# Nanobody design against a Bacteriovorax DksA-like domain

The binder covers a mostly helical surface where charged side chains flank leucines and tyrosines. The target is a DnaK suppressor protein-like N-terminal domain-containing protein from unclassified Bacteriovorax, possibly a single domain of it. All structures, and all verdicts on whether an edit helps binding, are computed rather than measured.

Target sequence: MDKLKDLIEQRQKLEERIKQLENELKKPLTNDSEENAVEEDNREVLYSLYQVEKENLARVDADINETK

Starting nanobody: QVQLQESGGGLVQAGGSLRLSCAASGSISSFTSLDWDRQAPGKQRELVATIDSSGITIYADSVKGRFTISRDNAKNTVYLQMNSLKPEDTAVYYCNALRIDSPRDIREYWGQGTQVTVSS

Predicted structure:
Amino acid sequence: MDKLKDLIEQRQKLEERIKQLENELKKPLTNDSEENAVEEDNREVLYSLYQVEKENLARVDADINETK
Amino acid sequence: QVQLQESGGGLVQAGGSLRLSCAASGSISSFTSLDWDRQAPGKQRELVATIDSSGITIYADSVKGRFTISRDNAKNTVYLQMNSLKPEDTAVYYCNALRIDSPRDIREYWGQGTQVTVSS
Repeated sequence: MDKLKDLIEQRQKLEERIKQLENELKKPLTNDSEENAVEEDNREVLYSLYQVEKENLARVDADINETK
Repeated sequence: QVQLQESGGGLVQAGGSLRLSCAASGSISSFTSLDWDRQAPGKQRELVATIDSSGITIYADSVKGRFTISRDNAKNTVYLQMNSLKPEDTAVYYCNALRIDSPRDIREYWGQGTQVTVSS
């Protein structure tokens, strides 16, 4: 079904973006305490985006379940 | 602290198959993702396959259709089934687990690696 195919493609793209965010989140902080403060602020932004994308994934999964 | 131990590597002829295992010393059900990475001599480490907590998988283009990642939460083990092996698959294969609990509680675990050598 075209709708199911579109949802599966959307899910794949979301998972790829989620994997990229995980890769960014796991990078170690530097030893410089000033750079670490900036990196912690960026990490908060990345974590928020990561949570949004995980919520989007859950919605797409629910839509896939309803289409089946 | 979770420890990861890979096994199942070895020498195999091109076209052959191997199954890698990654045994964890603790529960794997709480990890955000479980990965197989590989590093060939003189190259950067690259992602081979990932499986998330929902069982959804991603594969590197070079291994799609040939490799399958899976997990058994009851045995705390992640697997990589490698079929139709090619000499370019020769590398040390690493198990990697990622747990993201908060922006300040991100834990990554690596195994020691297992050598896979594919002869022509």

Numbering is sequential along each chain, not antibody-style. Edits are always in the binder, and each variant is built on and compared with the best so far, the working design.

## 1. I106V

Ile106 in CDR3 rests against target Leu25 and Lys26. The edit is predicted to be beneficial. Valine keeps both contacts, and binder Arg104 now reaches target Glu40, perhaps because the smaller side chain lets the loop settle. Val106 enters the working design.

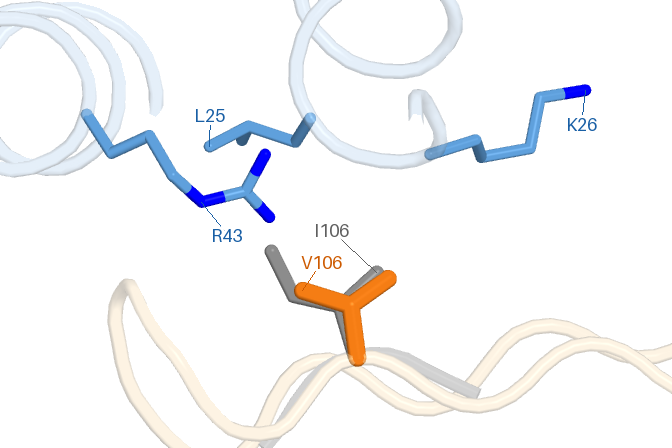
I106V near target Leu25 and Lys26, with the old side chain gray, the new one orange and target residues blue. The close-ups each come from a single predicted structure, whose polar contacts are dashed; some don't hold up in repeat predictions, and the text doesn't count them.

## 2. I58Y+I100F+S102Y

Ile58 in CDR2 touches target Glu15. In CDR3, Ile100 lies against target Leu25, Tyr47 and Tyr50, and Ser102 grazes Tyr47. The calculation strongly disfavors the variant and finds no reliable binding mode. Three added rings may crowd the interface, though none can be blamed individually.

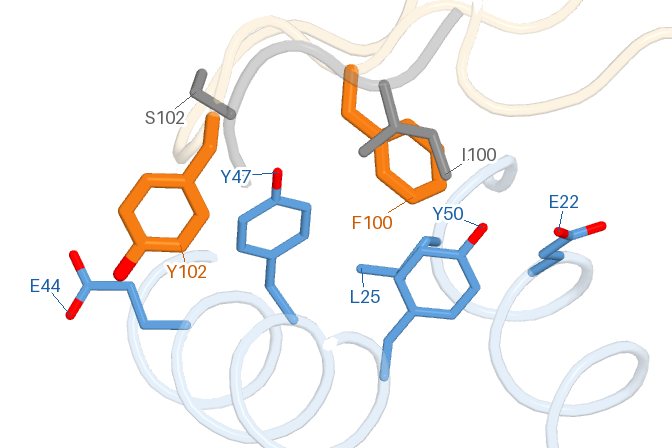
I100F+S102Y beside target Leu25, Tyr47 and Tyr50.

## 3. I58L+S102I+R104K

Ile58 contacts target Glu15, Ser102 skims target Tyr47, and Arg104 in CDR3 leans on target Glu40. The variant is inferior by the score. Its placement is uncertain, so contacts cannot explain why these fairly mild edits fail together.

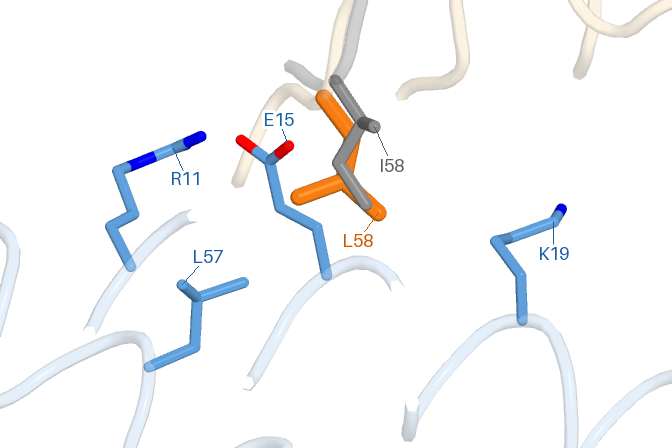
I58L with target Arg11, Glu15 and Lys19.

## 4. T50Q+I58K

Thr50 in CDR2 hydrogen-bonds to target Lys19, while Ile58 meets target Glu15. This pair is predicted to be deleterious. Gln50 finds no stable partner, Lys58 only brushes Glu15, and framework Leu47 leaves Lys19. Loosening around that target lysine is a plausible cause.

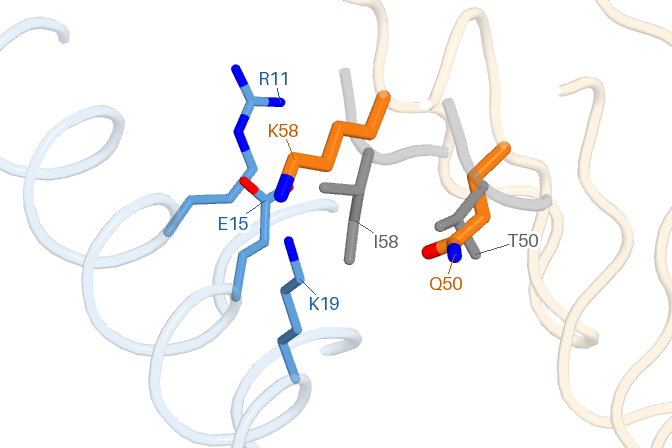
T50Q+I58K near target Glu15 and Lys19.

## 5. I58T

Ile58 sits against target Glu15. Threonine is predicted to be neutral and is not retained. It preserves the contact, suggesting that a large hydrophobic group is unnecessary here.

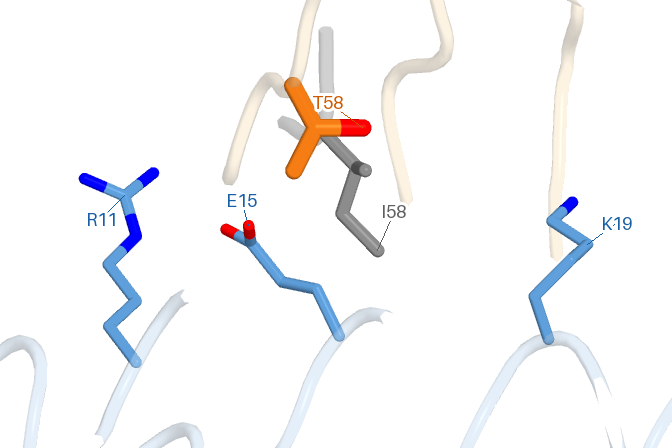
I58T facing target Arg11, Glu15 and Lys19.

## 6. I58H+I100V+P103G

Ile58 touches target Glu15, and Ile100 touches target Leu25, Tyr47 and Tyr50. Pro103 in CDR3 nestles against target Arg43, Glu44 and Tyr47, with a backbone hydrogen bond to Arg43. By the score, the variant is far inferior. No dependable complex emerges; glycine may loosen the loop while valine reduces its packing.

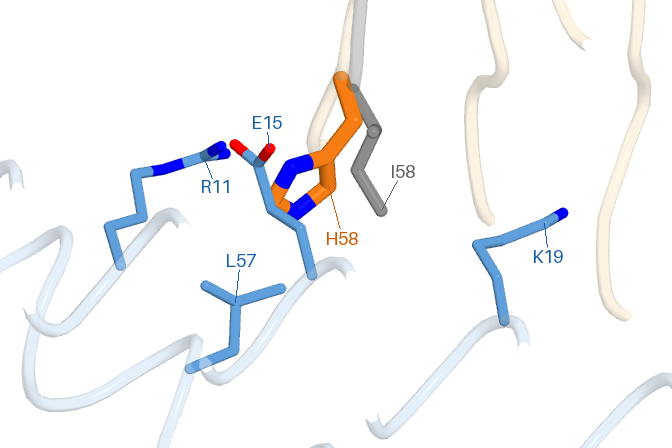
I58H near target Arg11 and Glu15, with the variant overlaid on the earlier design's pose.

## 7. L98K

Leu98 in CDR3 lies against target Glu22 and Lys26. Lysine is predicted to be highly deleterious. The binder has no well-defined position, probably because a charge replaces nonpolar packing right beside Lys26, despite the nearby glutamate.

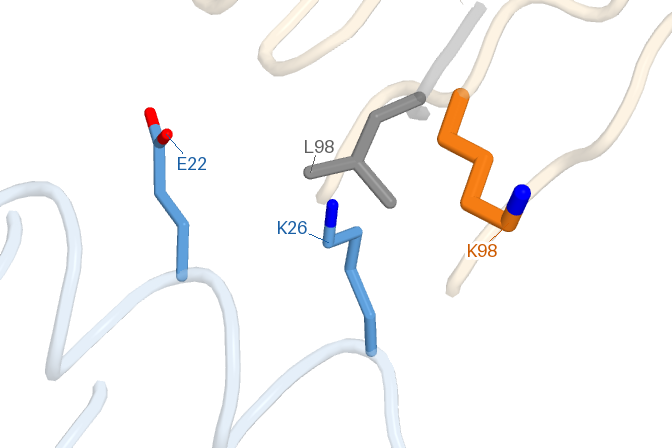
L98K beside target Glu22 and Lys26.

## 8. I58E+E108D

Ile58 contacts target Glu15, and Glu108 in CDR3 forms a salt bridge with target Lys26. The calculation rates the pair about even, and the working design stands. Glu58 touches Glu15 despite their like charges, while the shorter Asp108 keeps its contact but loses the bridge. Both sites appear tolerant, though a new contact between binder Ile56 and target Asp61 could compensate.

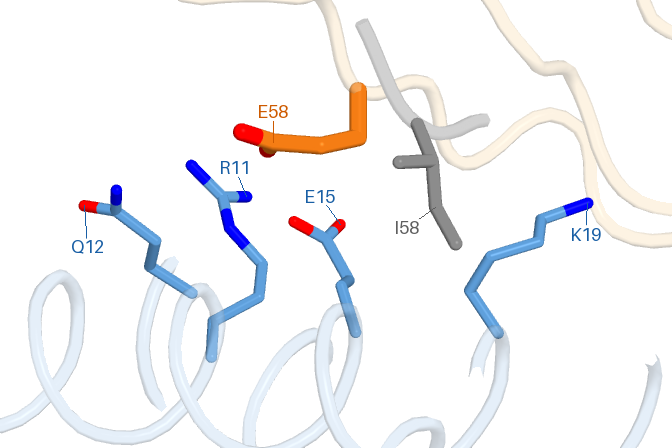
I58E among target Arg11, Gln12 and Glu15.

## 9. I58E+Y59W+I100V

In CDR2, Ile58 meets target Glu15 and Tyr59 grazes it; Ile100 spans target Leu25, Tyr47 and Tyr50. The calculation disfavors this combination. Glu58 again approaches Glu15, Trp59 has no lasting contact, and Val100 keeps the tyrosines but loses Leu25. Since variant 8 tolerates Glu58, the other two edits are likelier causes.

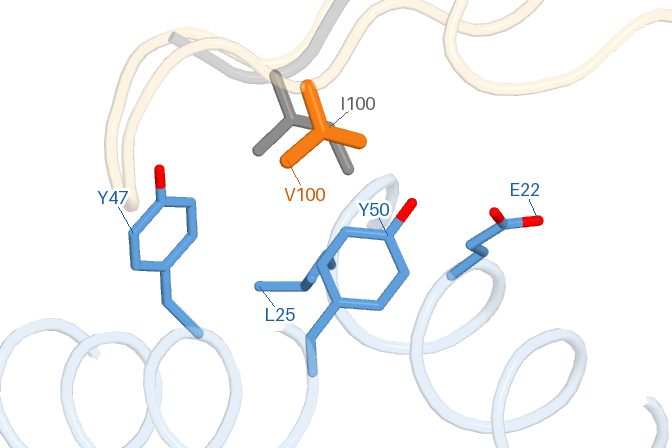
I100V near target Leu25, Tyr47 and Tyr50.

## 10. T57I+I58K+V106I

Thr57 in CDR2 makes a backbone hydrogen bond to target Arg11, Ile58 touches target Glu15, and Val106 touches target Leu25 and Lys26. The set is predicted to be neutral and is left behind. Ile57 loses Arg11, Lys58 forms a salt bridge with target Glu16, and Ile106 keeps both partners. Gains and losses may cancel.

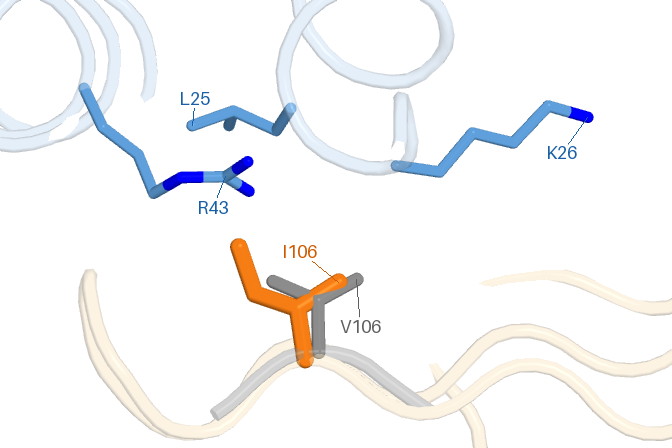
V106I beside target Leu25, Lys26 and Arg43.

## 11. D101R+V106I+E108L

In CDR3, Asp101 skims target Tyr47, Val106 meets target Leu25 and Lys26, and Glu108 pairs with Lys26. The score marks this variant as inferior. Its docking is unresolved, but removing two acids and adding arginine could make the loop too positive for target Lys26 and Arg43.

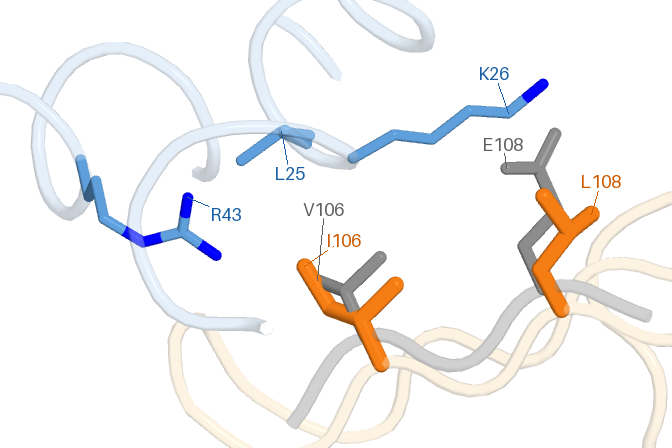
V106I+E108L near target Leu25, Lys26 and Arg43.

## 12. V106Y

Val106 rests on target Leu25 and Lys26. Tyrosine is disfavored by the calculation, which yields no trustworthy complex. Together with valine's edge over isoleucine, this suggests limited room.

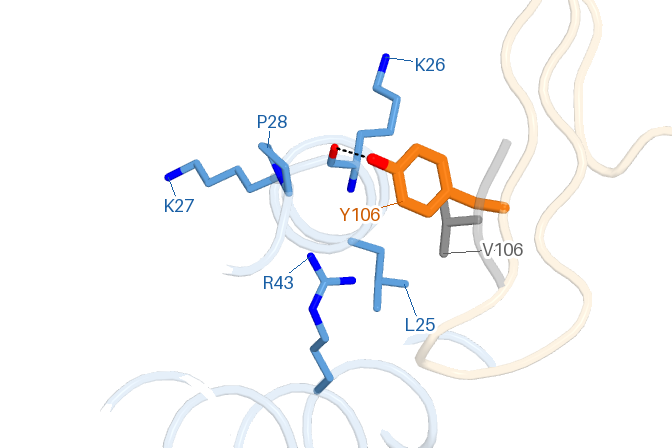
V106Y with target Leu25, Lys26, Lys27 and Pro28.

## 13. D52R+T57I

Asp52 in CDR2 forms a salt bridge with target Lys54, and the Thr57 backbone bonds to target Arg11. The variant is superior by the score. Arg52 bridges to target Glu15 and Glu22, despite the nearby positive Lys19, while Ile57 only grazes Arg11. Reaching two acids probably drives the gain, though the arginine is not tested alone. Both edits carry forward.

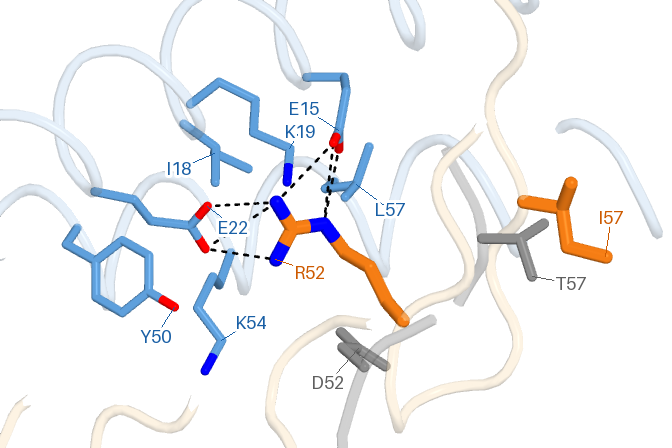
D52R+T57I near target Glu15, Lys19, Glu22 and Lys54.

## 14. I100M+P103E+V106D

Ile100 now contacts target Glu22, Tyr47 and Tyr50. Pro103 sits on target Arg43, Glu44 and Tyr47, and Val106 on target Leu25 and Lys26. A strongly deleterious effect is predicted, with no credible binding mode. Acids at two nonpolar packing sites, one next to Glu44, may be responsible.

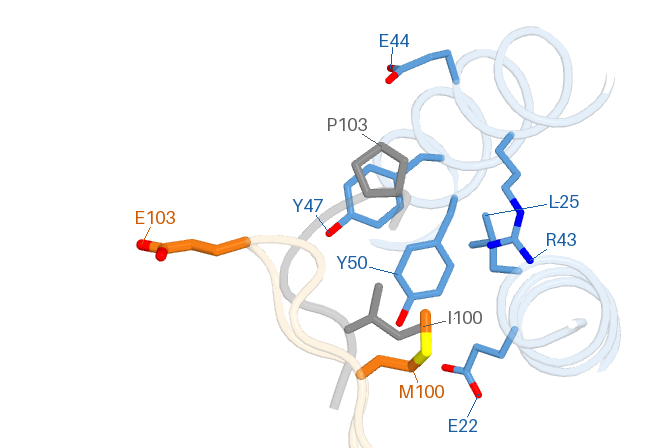
I100M+P103E near target Arg43, Glu44, Tyr47 and Tyr50.

## 15. I56T

Ile56 in CDR2 leans on target Leu57 and Asp61. The calculation heavily disfavors threonine. Thr56 leaves both residues, instead hydrogen-bonding to target Arg11 and touching Glu15, while binder Ile58 loses Arg11. In this setting, the new bond apparently cannot offset the lost packing.

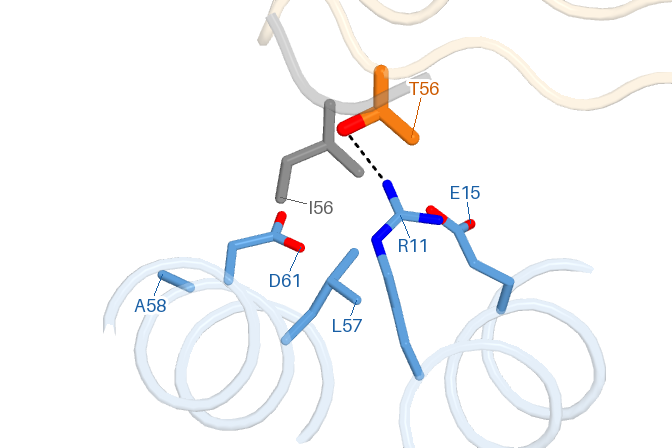
I56T among target Arg11, Glu15, Leu57 and Asp61.

## 16. R52T+V106I

Arg52 pairs with target Glu15 and Glu22, and Val106 touches target Leu25 and Lys26. These edits give an inferior score. Thr52 just brushes Glu22, Ile106 keeps its contacts, and binder Leu98 loses Glu22. The missing salt bridges likely matter, although undoing I106V may also contribute.

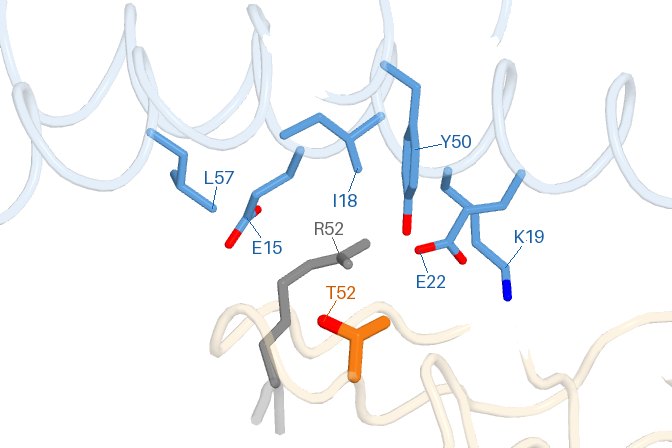
R52T near target Glu15, Lys19 and Glu22.

## 17. I58T

Ile58 now lies against both target Arg11 and Glu15. This time threonine is predicted to be beneficial, and it joins the working design. It keeps Glu15, and binder Ser33 gains a hydrogen bond to target Lys19. The contrast with variant 5 suggests that Arg52 and Ile57 have changed what fits here.

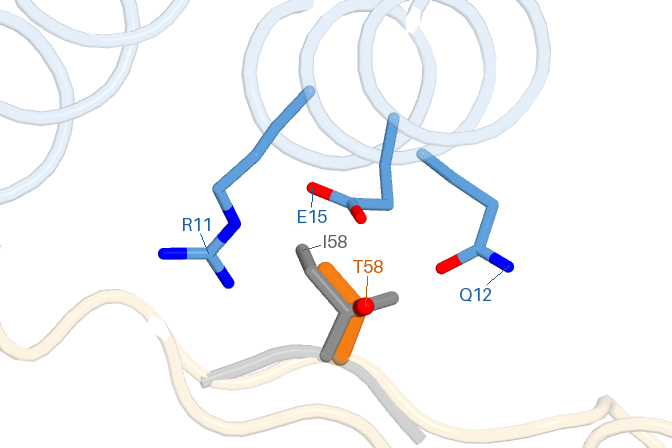
I58T beside target Arg11, Gln12 and Glu15.

## 18. T32D+I56T+R107N

Thr32 in CDR1 lightly touches target Glu22, Tyr50 and Lys54. Ile56 rests on target Leu57 and Asp61, and Arg107 in CDR3 has no regular partner. The calculation favors the variant, and all three edits are kept. Asp32 forms a salt bridge with Lys54, while Asn107 remains unengaged. Unlike in variant 15, Thr56 holds Leu57 and Asp61, hydrogen-bonding to the latter and also touching target Arg11. The added bridge and retained packing may explain the gain, but no edit is isolated.

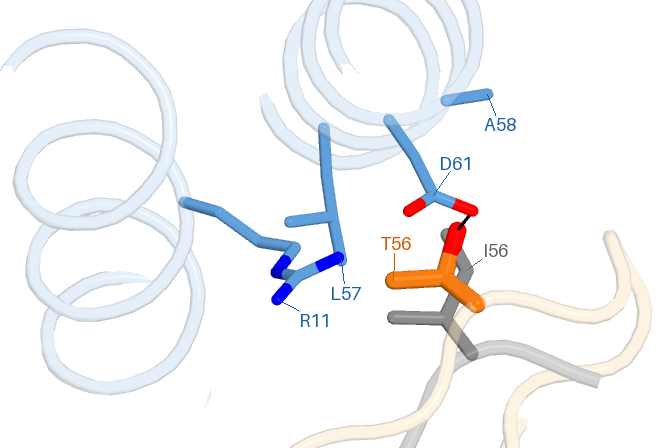
I56T with target Arg11, Leu57, Ala58 and Asp61.

## The resulting design

Variant 18 is the best overall, carrying T32D+D52R+I56T+T57I+I58T+I106V+R107N. It is far superior to the start by the score, and its interface is modelled with confidence.

Final nanobody: QVQLQESGGGLVQAGGSLRLSCAASGSISSFDSLDWDRQAPGKQRELVATIRSSGTITYADSVKGRFTISRDNAKNTVYLQMNSLKPEDTAVYYCNALRIDSPRDVNEYWGQGTQVTVSS

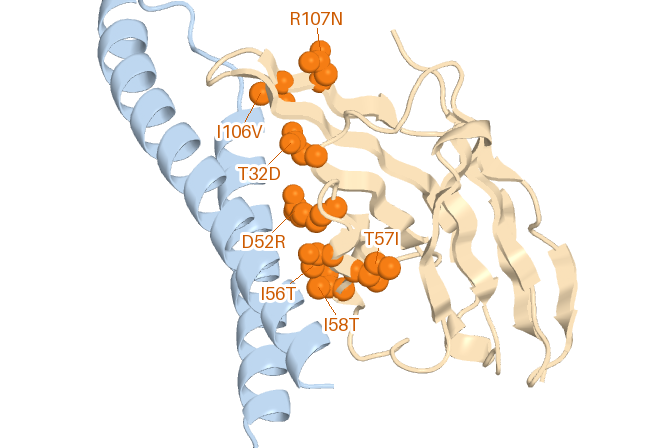
The final complex, with the target pale blue, the binder pale orange and side chains differing from the start as orange spheres.

## What the target wants

The predictions favor a compact, nonpolar CDR3 core: Leu98 against target Glu22 and Lys26, Ile100 across target Leu25, Tyr47 and Tyr50, Pro103 on target Arg43, Glu44 and Tyr47, and a small Val106 beside Lys26. Lysine at binder position 98 and tyrosine at 106 are each disfavored, as is every combination altering 100 or 103.

Around this core, the favored design matches charges. Binder Arg52 pairs with target Glu15 and Glu22, while binder Asp32, Asp35 and Glu108 meet target Lys54, Lys19 and Lys26, respectively. Binder Arg104 pairs with target Glu40.

In CDR2, binder position 58 tolerates varied chemistry, with threonine preferred once Arg52 and Ile57 are present. Position 56 appears to need contact with target Leu57 and Asp61, so the predictions argue against threonine there without the accompanying edits.